Reading the interface between a minibinder and a glyoxalase

The binder covers a patch of the glyoxalase from Sediminitomix flava made up of a loop and the helices on either side of it. This surface mixes lysines, histidines and other polar groups with the nonpolar side chains of valine, leucine and isoleucine and the rings of tyrosines.

Target sequence: MLDQRESIRPEIPRAVVRSNMTEAEQFQNKTLRPIAKMQHSLLIAVFQDYLEKKKHVVYHLSEKIFNEYLENTFAKDIAFRSHLKGLIIGHFTMEEYSFYISNNSEINKRITNLLKERLRSSREEFVK

Starting binder, a helical minibinder of 91 residues: SEELEREIAGLIRTVAEFLQIFEDVVADPEASDEELDNVHSGLVFFIKALIRSYEEAGPERAEDAAEAKALLATVRRMYREGRRARARRRQ

Structure prediction before any mutation:
């Protein structure tokens, strides 16, 4: 039975799924990348609010230092990291969730990396 | 290098602006422990980044690195005093 969650996800032409990929790689390209793209604007808004509430000044930073700040934030702020992961996991079908809990450690790493990549590539949204 | 000098310039501006925010929070009797903790942790991160950038630049920036280390010590002292002052007011 098709879940309507899947029908609202954007297509990612470069995120191909091949039979020679690991199951985690297939899950990343089929499930994680479409959801992360769909959630992009919300992810940006959540991080903007985070910076405002923390009073963290980031708009003078070089790309290098901004990336270091981002890595530190994801490593140290468990509540923030969990909040952002929820933006992705909340869109899983029951089948996708079952796969996630069976591959929890690997999929968590992939989710975290996708979230960081999205924020890193969107630096201009935070330096104003 | 030119890239490193631009990075240092941005960090100097970041630290200066952040220090003003930190001083305002330390002086504000209505500011919570959490507000103080948040601003302090951010400021410490950027001062440490500035110190590393000065050290990467080499001996020409050694005095600047020493000044930034002294600033870090001052910020940590102000934080401890600010936390103690808030703890006394909660009695």
């Amino acid at each position: 039975m098709l879940d309507q969650r899947e029908s609202i996800r954007p297509e990612i032409p470069r995120a191909v799924v091949r039979s020679n990929m690991t199951e985690a790689e297939q899950f990343q390209n089929k499930t994680l990348r479409p959801i992360a793209k769909m959630q992009h604007s919300l992810l940006i808004a959540v991080f903007q609010d985070y910076l405002e509430k923390k009073k963290h000044v980031v708009y003078h930073l070089s790309e290098k230092i901004f990336n270091e700040y981002l890595e530190n934030t994801f490593a140290k702020d468990i509540a923030f990291r969990s909040h952002l992961k929820g933006l992705i996991i909340g869109h899983f079908t029951m089948e996708e969730y079952s796969f996630y809990i069976s591959n929890n450690s690997e999929i968590n790493k992939r989710i975290t990396n996708l979230l960081k990549e999205r924020l890193r590539s969107s630096r201009e949204e935070f330096v104003k | 290098s030119e890239e490193l000098e631009r990075e240092i310039a941005g960090l100097i501006r970041t630290v200066a602006e952040f220090l003003q925010i930190f001083e305002d929070v330390v002086a504000d009797p209505e500011a919570s422990d959490e507000e103080l903790d948040n601003v302090h942790s951010g400021l410490v991160f950027f001062i440490k980044a500035l110190i590393r950038s000065y050290e990467e630049a080499g001996p020409e920036r050694a005095e600047d690195a020493a000044e930034a280390k002294a600033l870090l010590a001052t910020v940590r002292r102000m934080y401890r005093e600010g936390r103690r002052a808030r703890a006394r007011r909660r009695q």

The target loop runs from K55 to S62, and the helix after it presents K64, I65, E68, Y69 and N72. The binder meets this surface with its first two helices. All structures and binding effects described here come from computation, not from measurement. Mutations are always in the binder, and each mutant is compared with the parent sequence, meaning the best design up to that point.

Q: What does F46Q, in binder helix 2, do to binding?

A: It is predicted to weaken binding greatly. F46 rests against target L61, I65 and Y69, whereas glutamine makes no lasting contact. The binder shifts, and its E17 loses a hydrogen bond to target H60. A polar amide is probably a poor partner for this hydrophobic cluster. F46 stays.

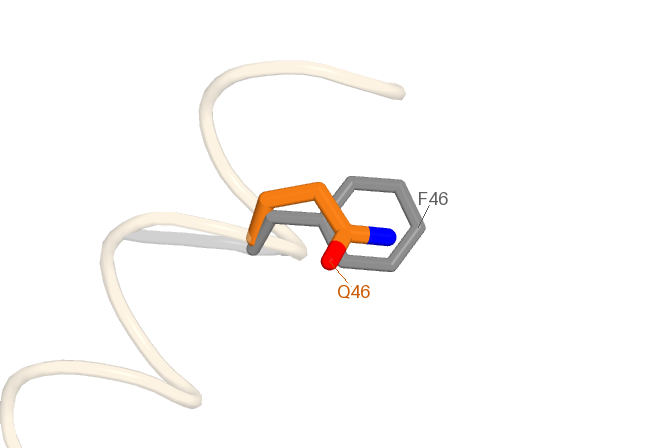
F46Q, with the old binder laid onto the new pose, the old side chain gray and the new one orange; target residues, blue in close-ups, are too distant to be drawn here. In every panel, a dashed line is a polar contact in that particular model; some don't hold up in repeat predictions, and the text doesn't count them.

Q: How does A62E, in helix 3, compare with the parent sequence?

A: Predicted binding is about the same. Neither alanine nor glutamate holds a contact with the target, so the added charge presumably has nothing to act on. The mutation is not kept.

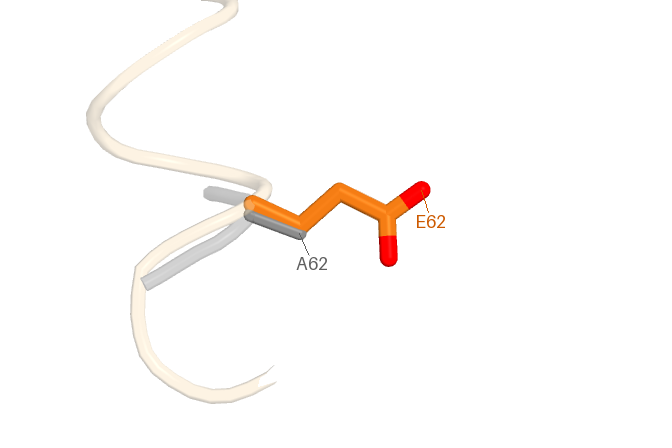
A62E, with no target residue near enough to draw.

Q: What follows from shortening a helix 1 side chain with E7A?

A: This mutation is predicted to improve binding. E7 lies against target S62 and I65 and forms a salt bridge with target K64, while alanine keeps only the I65 contact. The contacts alone do not explain the gain. Possibly a methyl group suits the isoleucine better than a carboxylate that must shed water to sit beside it. E7A becomes part of the parent sequence.

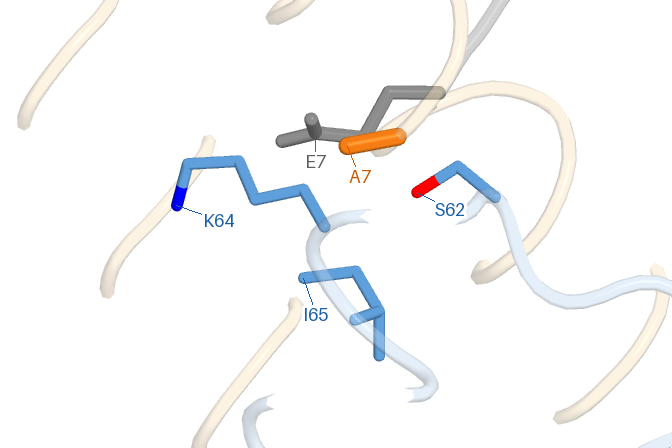
E7A beside target S62, K64 and I65.

Q: With A7 in place, what is the effect of F18Q in helix 1?

A: The mutation is expected to enhance affinity. The phenylalanine ring leans on target K55, H56 and V57. Glutamine still touches V57 and adds hydrogen bonds to the backbone of K55 and V57. A loop often leaves backbone groups without partners, and the likely benefit is that an amide can pair with them where a phenyl ring cannot. The parent sequence is now E7A+F18Q.

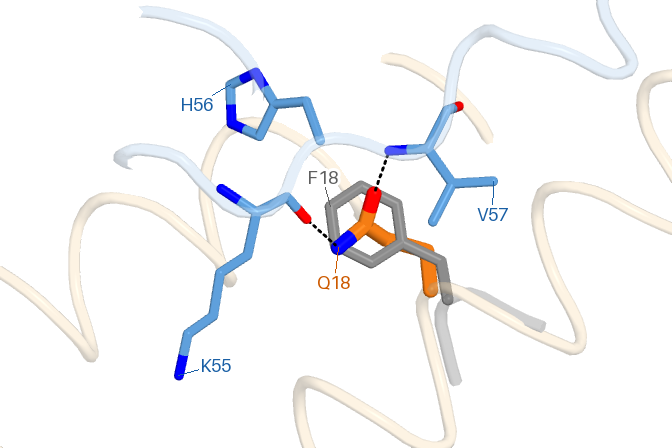
F18Q with target K55, H56 and V57.

Q: Does R13L, in helix 1, alter binding?

A: No appreciable change is predicted. Arginine both touches target H60 and hydrogen bonds to it, and leucine touches it without the bond. That bond seems to add little, perhaps because water competes for it. R13 is retained.

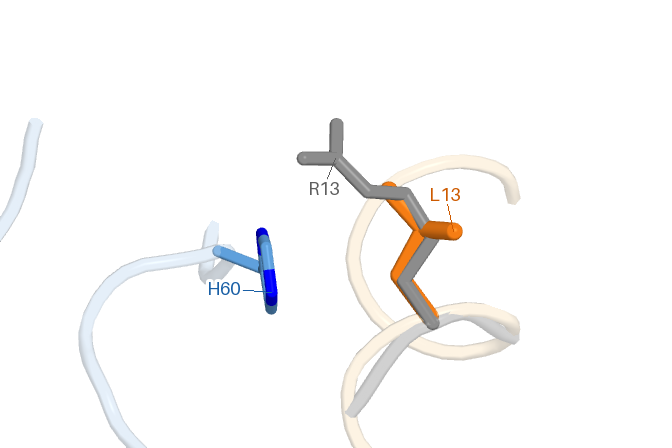
R13L next to target H60.

Q: What about the smaller side chain of R13V?

A: Expected affinity stays roughly level. Valine also reaches target H60 without a hydrogen bond, and binder E17 no longer lies against target Y59. Side-chain length appears to matter little at position 13, and the parent sequence stands.

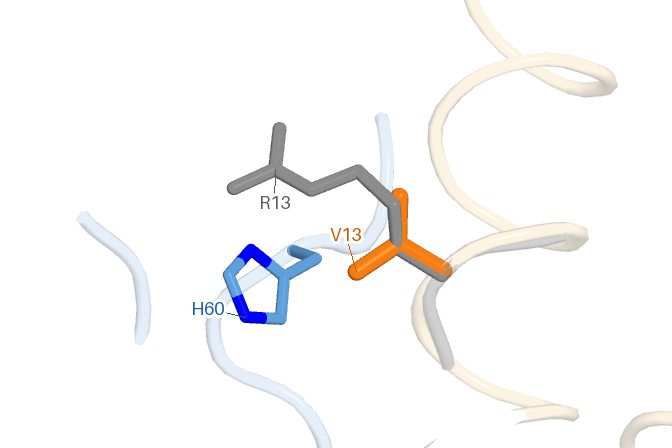
R13V and target H60.

Q: One turn further along helix 1, how does E17L fare?

A: It is predicted to bind about as well as the parent sequence. Glutamate sits against target V57 and Y59 and hydrogen bonds to Y59 and H60. Leucine keeps the packing but loses both bonds, and binder T14 loses touch with target V57. Nonpolar contact may make up for the missing polar interactions. E17 remains.

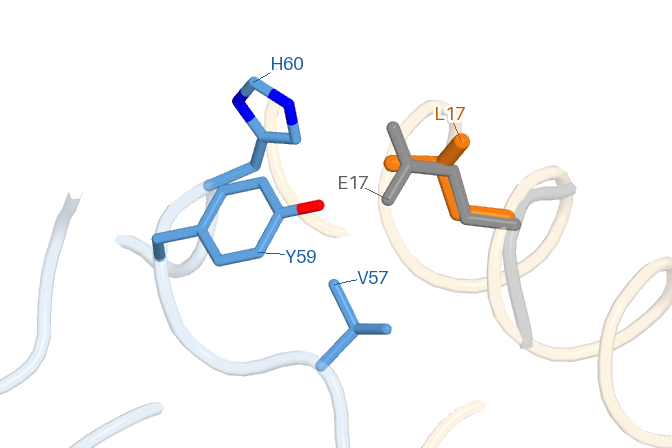
E17L among target V57, Y59 and H60.

Q: What happens when F45D puts an acid into helix 2?

A: The mutation is predicted to impair binding severely. F45 lies across E68, Y69 and N72 of the target helix. Aspartate holds none of these contacts, and the binder adopts a different pose. Losing the broad ring is a likely cause, and a negative charge near target E68 could add to the cost. The mutant is discarded.

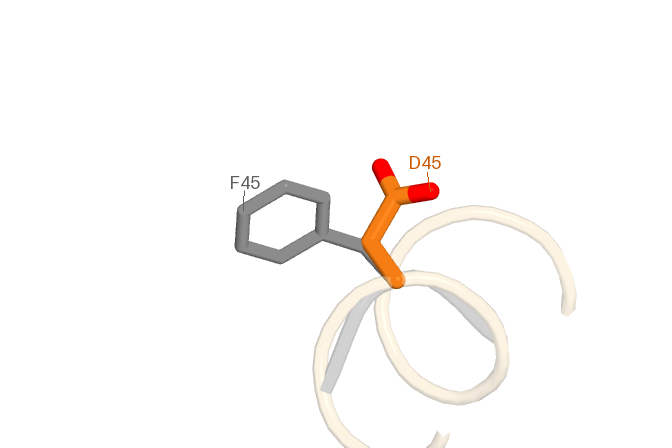
F45D, with the old binder overlaid on the new pose and no target residue close enough to show.

Q: Back in helix 1, what does E17M do?

A: It leaves predicted binding essentially unchanged. Like leucine, methionine contacts target V57 and Y59 without glutamate's hydrogen bonds. Elsewhere, binder E56 gains a salt bridge with target K64, and binder T14 parts from target V57. Position 17 seems to accept either charged or nonpolar side chains that reach the loop. The mutation is not adopted.

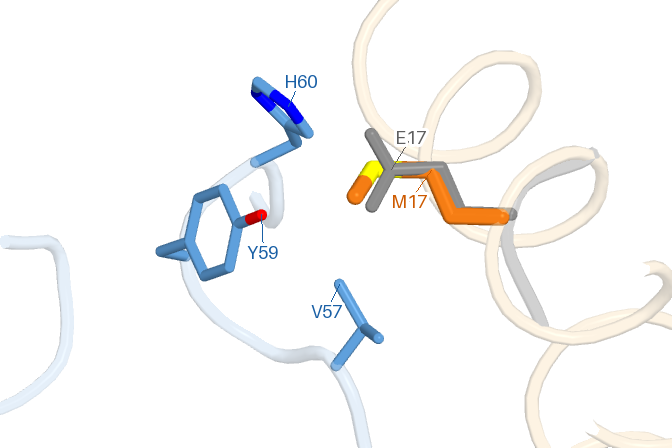
E17M with target V57, Y59 and H60.

Q: How does the larger ring of F45W affect binding?

A: Affinity is expected to hold steady. Tryptophan preserves the contacts with target E68, Y69 and N72 and also reaches I65. Either aromatic ring apparently covers this face of the helix, and the extra area brings no clear return. F45 is kept.

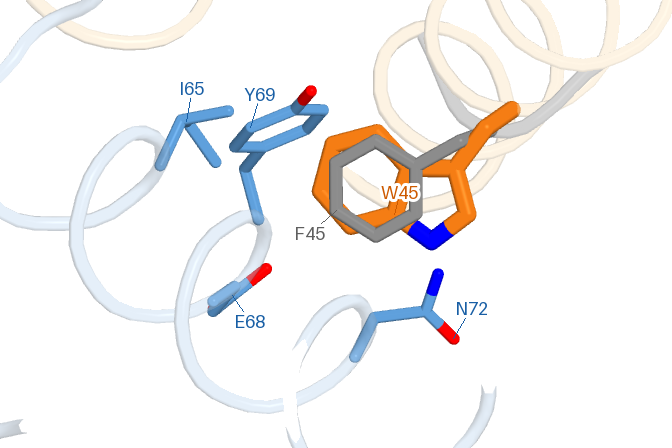
F45W against target I65, E68, Y69 and N72.

Q: What comes of adding a methyl group to helix 2 with G42A?

A: Little difference in binding is predicted. Glycine only grazes target H56, while alanine makes a fuller contact with it. There seems to be room for a methyl group but little to gain from it, so G42 stays.

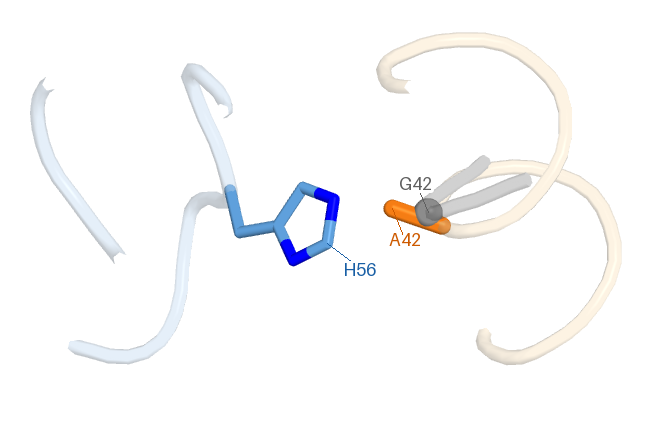
G42A beside target H56.

Q: Near the start of helix 1, what is the result of E3A?

A: The predicted effect on binding is neutral. Neither side chain engages the target in a lasting way, which may be why the substitution that helps at position 7 makes no clear difference here. The parent sequence keeps E3.

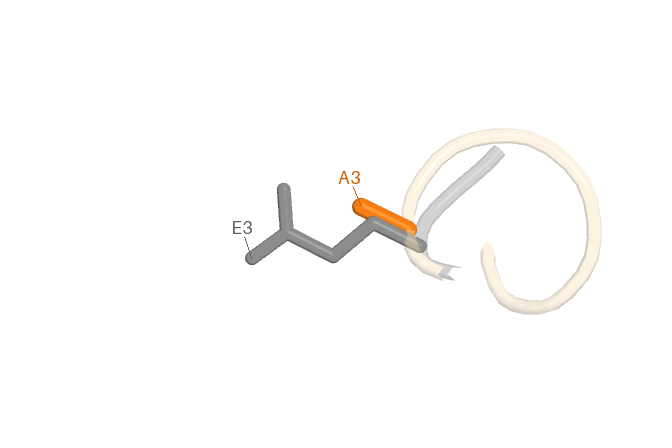
E3A, with no target residue within drawing distance.

Q: What if Q18E turns the amide at position 18 into an acid?

A: The mutant is expected to have much the same affinity. Glutamate keeps the hydrogen bond to the backbone of target V57, but loses the packing on V57 and the bond to the K55 backbone. Binder E56 gains a salt bridge with target K64. One backbone bond may be enough, though the new bridge could also be compensating. Q18 is carried forward.

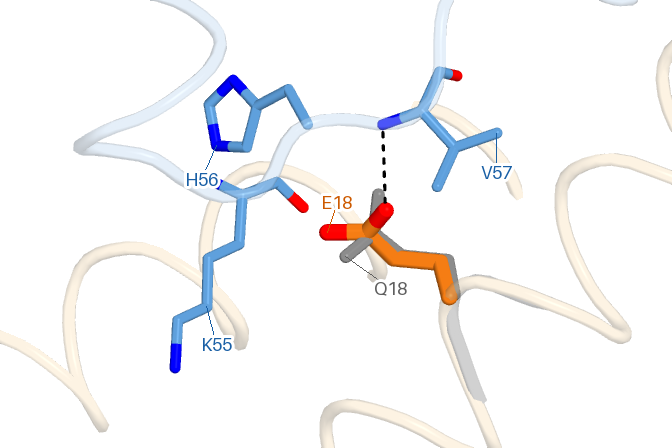
Q18E with target K55, H56 and V57.

Q: How does binding respond to R52N in helix 2?

A: It is predicted to stay about where it is. Arginine forms a salt bridge with target E68, and the shorter, neutral asparagine has no stable contact. Surface ion pairs often give back little more than they cost in lost hydration, which could apply here. The parent sequence is unchanged.

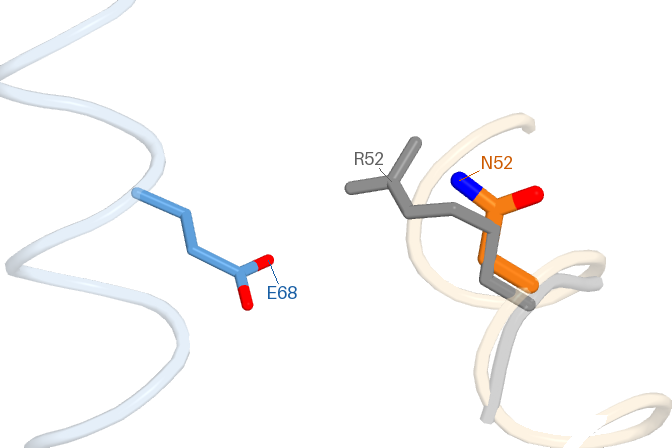
R52N and target E68.

Q: What does R13I do in helix 1?

A: It is predicted neither to strengthen nor to weaken binding noticeably. Isoleucine touches target H60 without arginine's hydrogen bond. Binder T14 also loses contact with target V57, and binder E17 loses both its bond to and its packing on target Y59. These interactions appear dispensable in this setting. R13 remains in place.

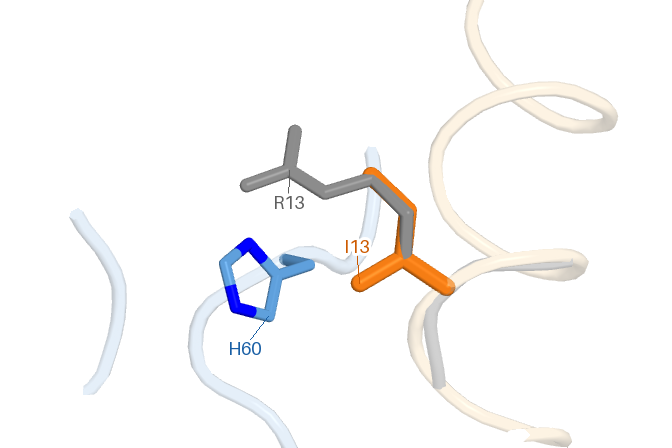
R13I next to target H60.

Q: What is the effect of removing a charge from helix 2 with E56Q?

A: Expected affinity is similar to that of the parent sequence. Although E56 forms a salt bridge with target K64 in the starting design, it only brushes that lysine in the current parent, as does glutamine. There is probably little to lose, and the mutation is left out.

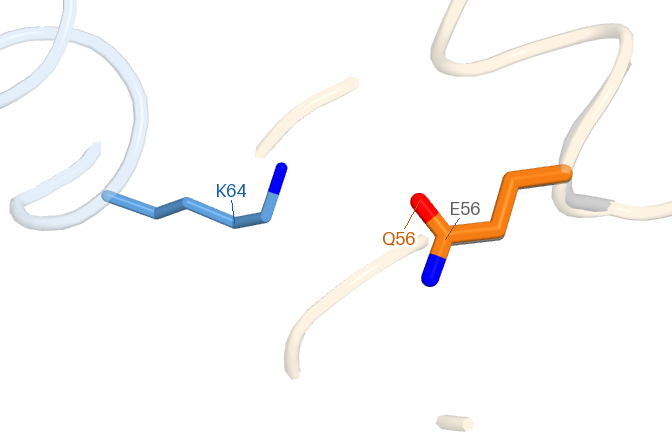
E56Q near target K64.

Q: How does the binder fare with F45A?

A: This mutation is expected to reduce affinity sharply. The contacts with target E68, Y69 and N72 disappear, and the binder sits in a different pose. Because alanine is uncharged, repulsion is not needed to explain the damage at this position. With aspartate also failing and tryptophan tolerated, the missing ring is the likeliest cause. F45 is retained.

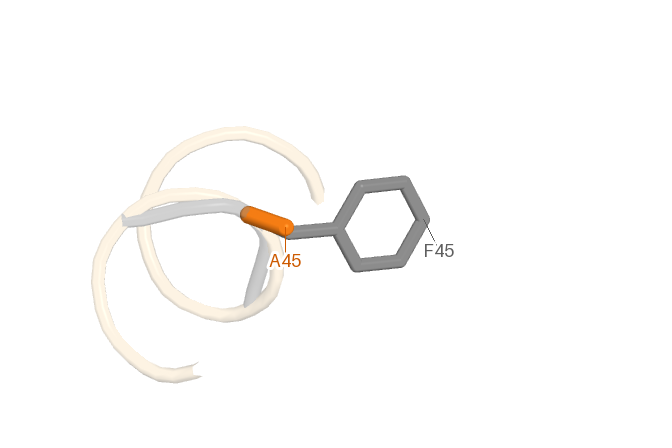
F45A, with the old binder superimposed on the new pose and no target residue near enough to draw.

Q: What does shortening the amide side chain with Q18N do?

A: Predicted binding hardly moves. Asparagine still touches target V57 and bonds to its backbone, but not to that of K55. Binder L11, F46 and E56 gain contacts with target L61, V58 and K64 respectively, while binder T14 and E17 lose theirs with target V57 and Y59. Glutamine, glutamate and asparagine all share the V57 backbone bond, suggesting that it is the useful feature. Q18 stays.

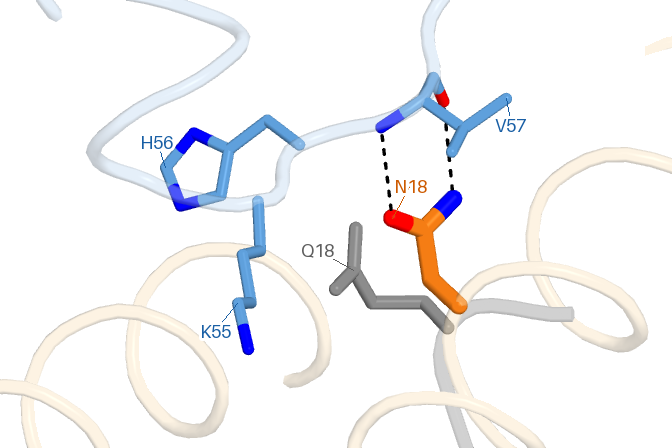
Q18N alongside target K55, H56 and V57.

Q: What happens with F46M in helix 2?

A: Binding is predicted to be comparable. In this parent sequence F46 touches target V57, L61 and Y69. Methionine keeps L61 and Y69, and binder E56 gains a salt bridge with target K64. The contrast with the similarly sized glutamine, though tested in the starting design, suggests that this site needs hydrophobic character more than a ring. The mutation is not taken up.

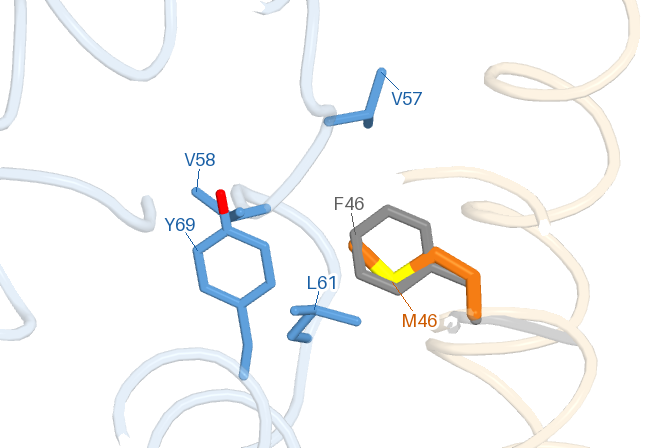
F46M with target V57, V58, L61 and Y69.

The best design overall is E7A+F18Q. It is predicted to bind far better than the starting design, and its interface is modelled with confidence.

Final binder sequence: SEELERAIAGLIRTVAEQLQIFEDVVADPEASDEELDNVHSGLVFFIKALIRSYEEAGPERAEDAAEAKALLATVRRMYREGRRARARRRQ

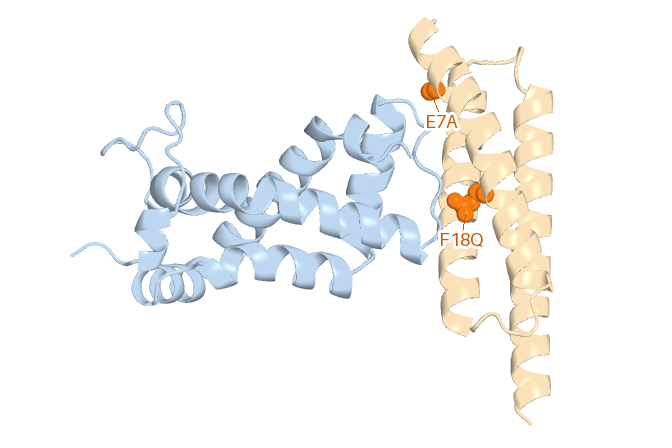
The whole final complex, with the target pale blue, the binder pale orange and the side chains changed by E7A+F18Q as orange spheres.

The predictions favor a binder anchored by two large hydrophobic side chains on helix 2. Position 45 does best with an aromatic ring, phenylalanine or tryptophan, across target E68, Y69 and N72. Position 46 takes phenylalanine or methionine against target L61 and Y69. On helix 1, they favor alanine over glutamate at position 7, beside target I65, and a polar side chain at position 18 that can hydrogen bond to the backbone of target V57.

Binder positions 13 and 17 tolerate nonpolar replacements, and the charges at 52 and 56 can each be removed with little predicted effect. The changes to avoid are a small or acidic residue at 45 and a polar amide at 46, each of which displaces the binder and is predicted to weaken binding greatly.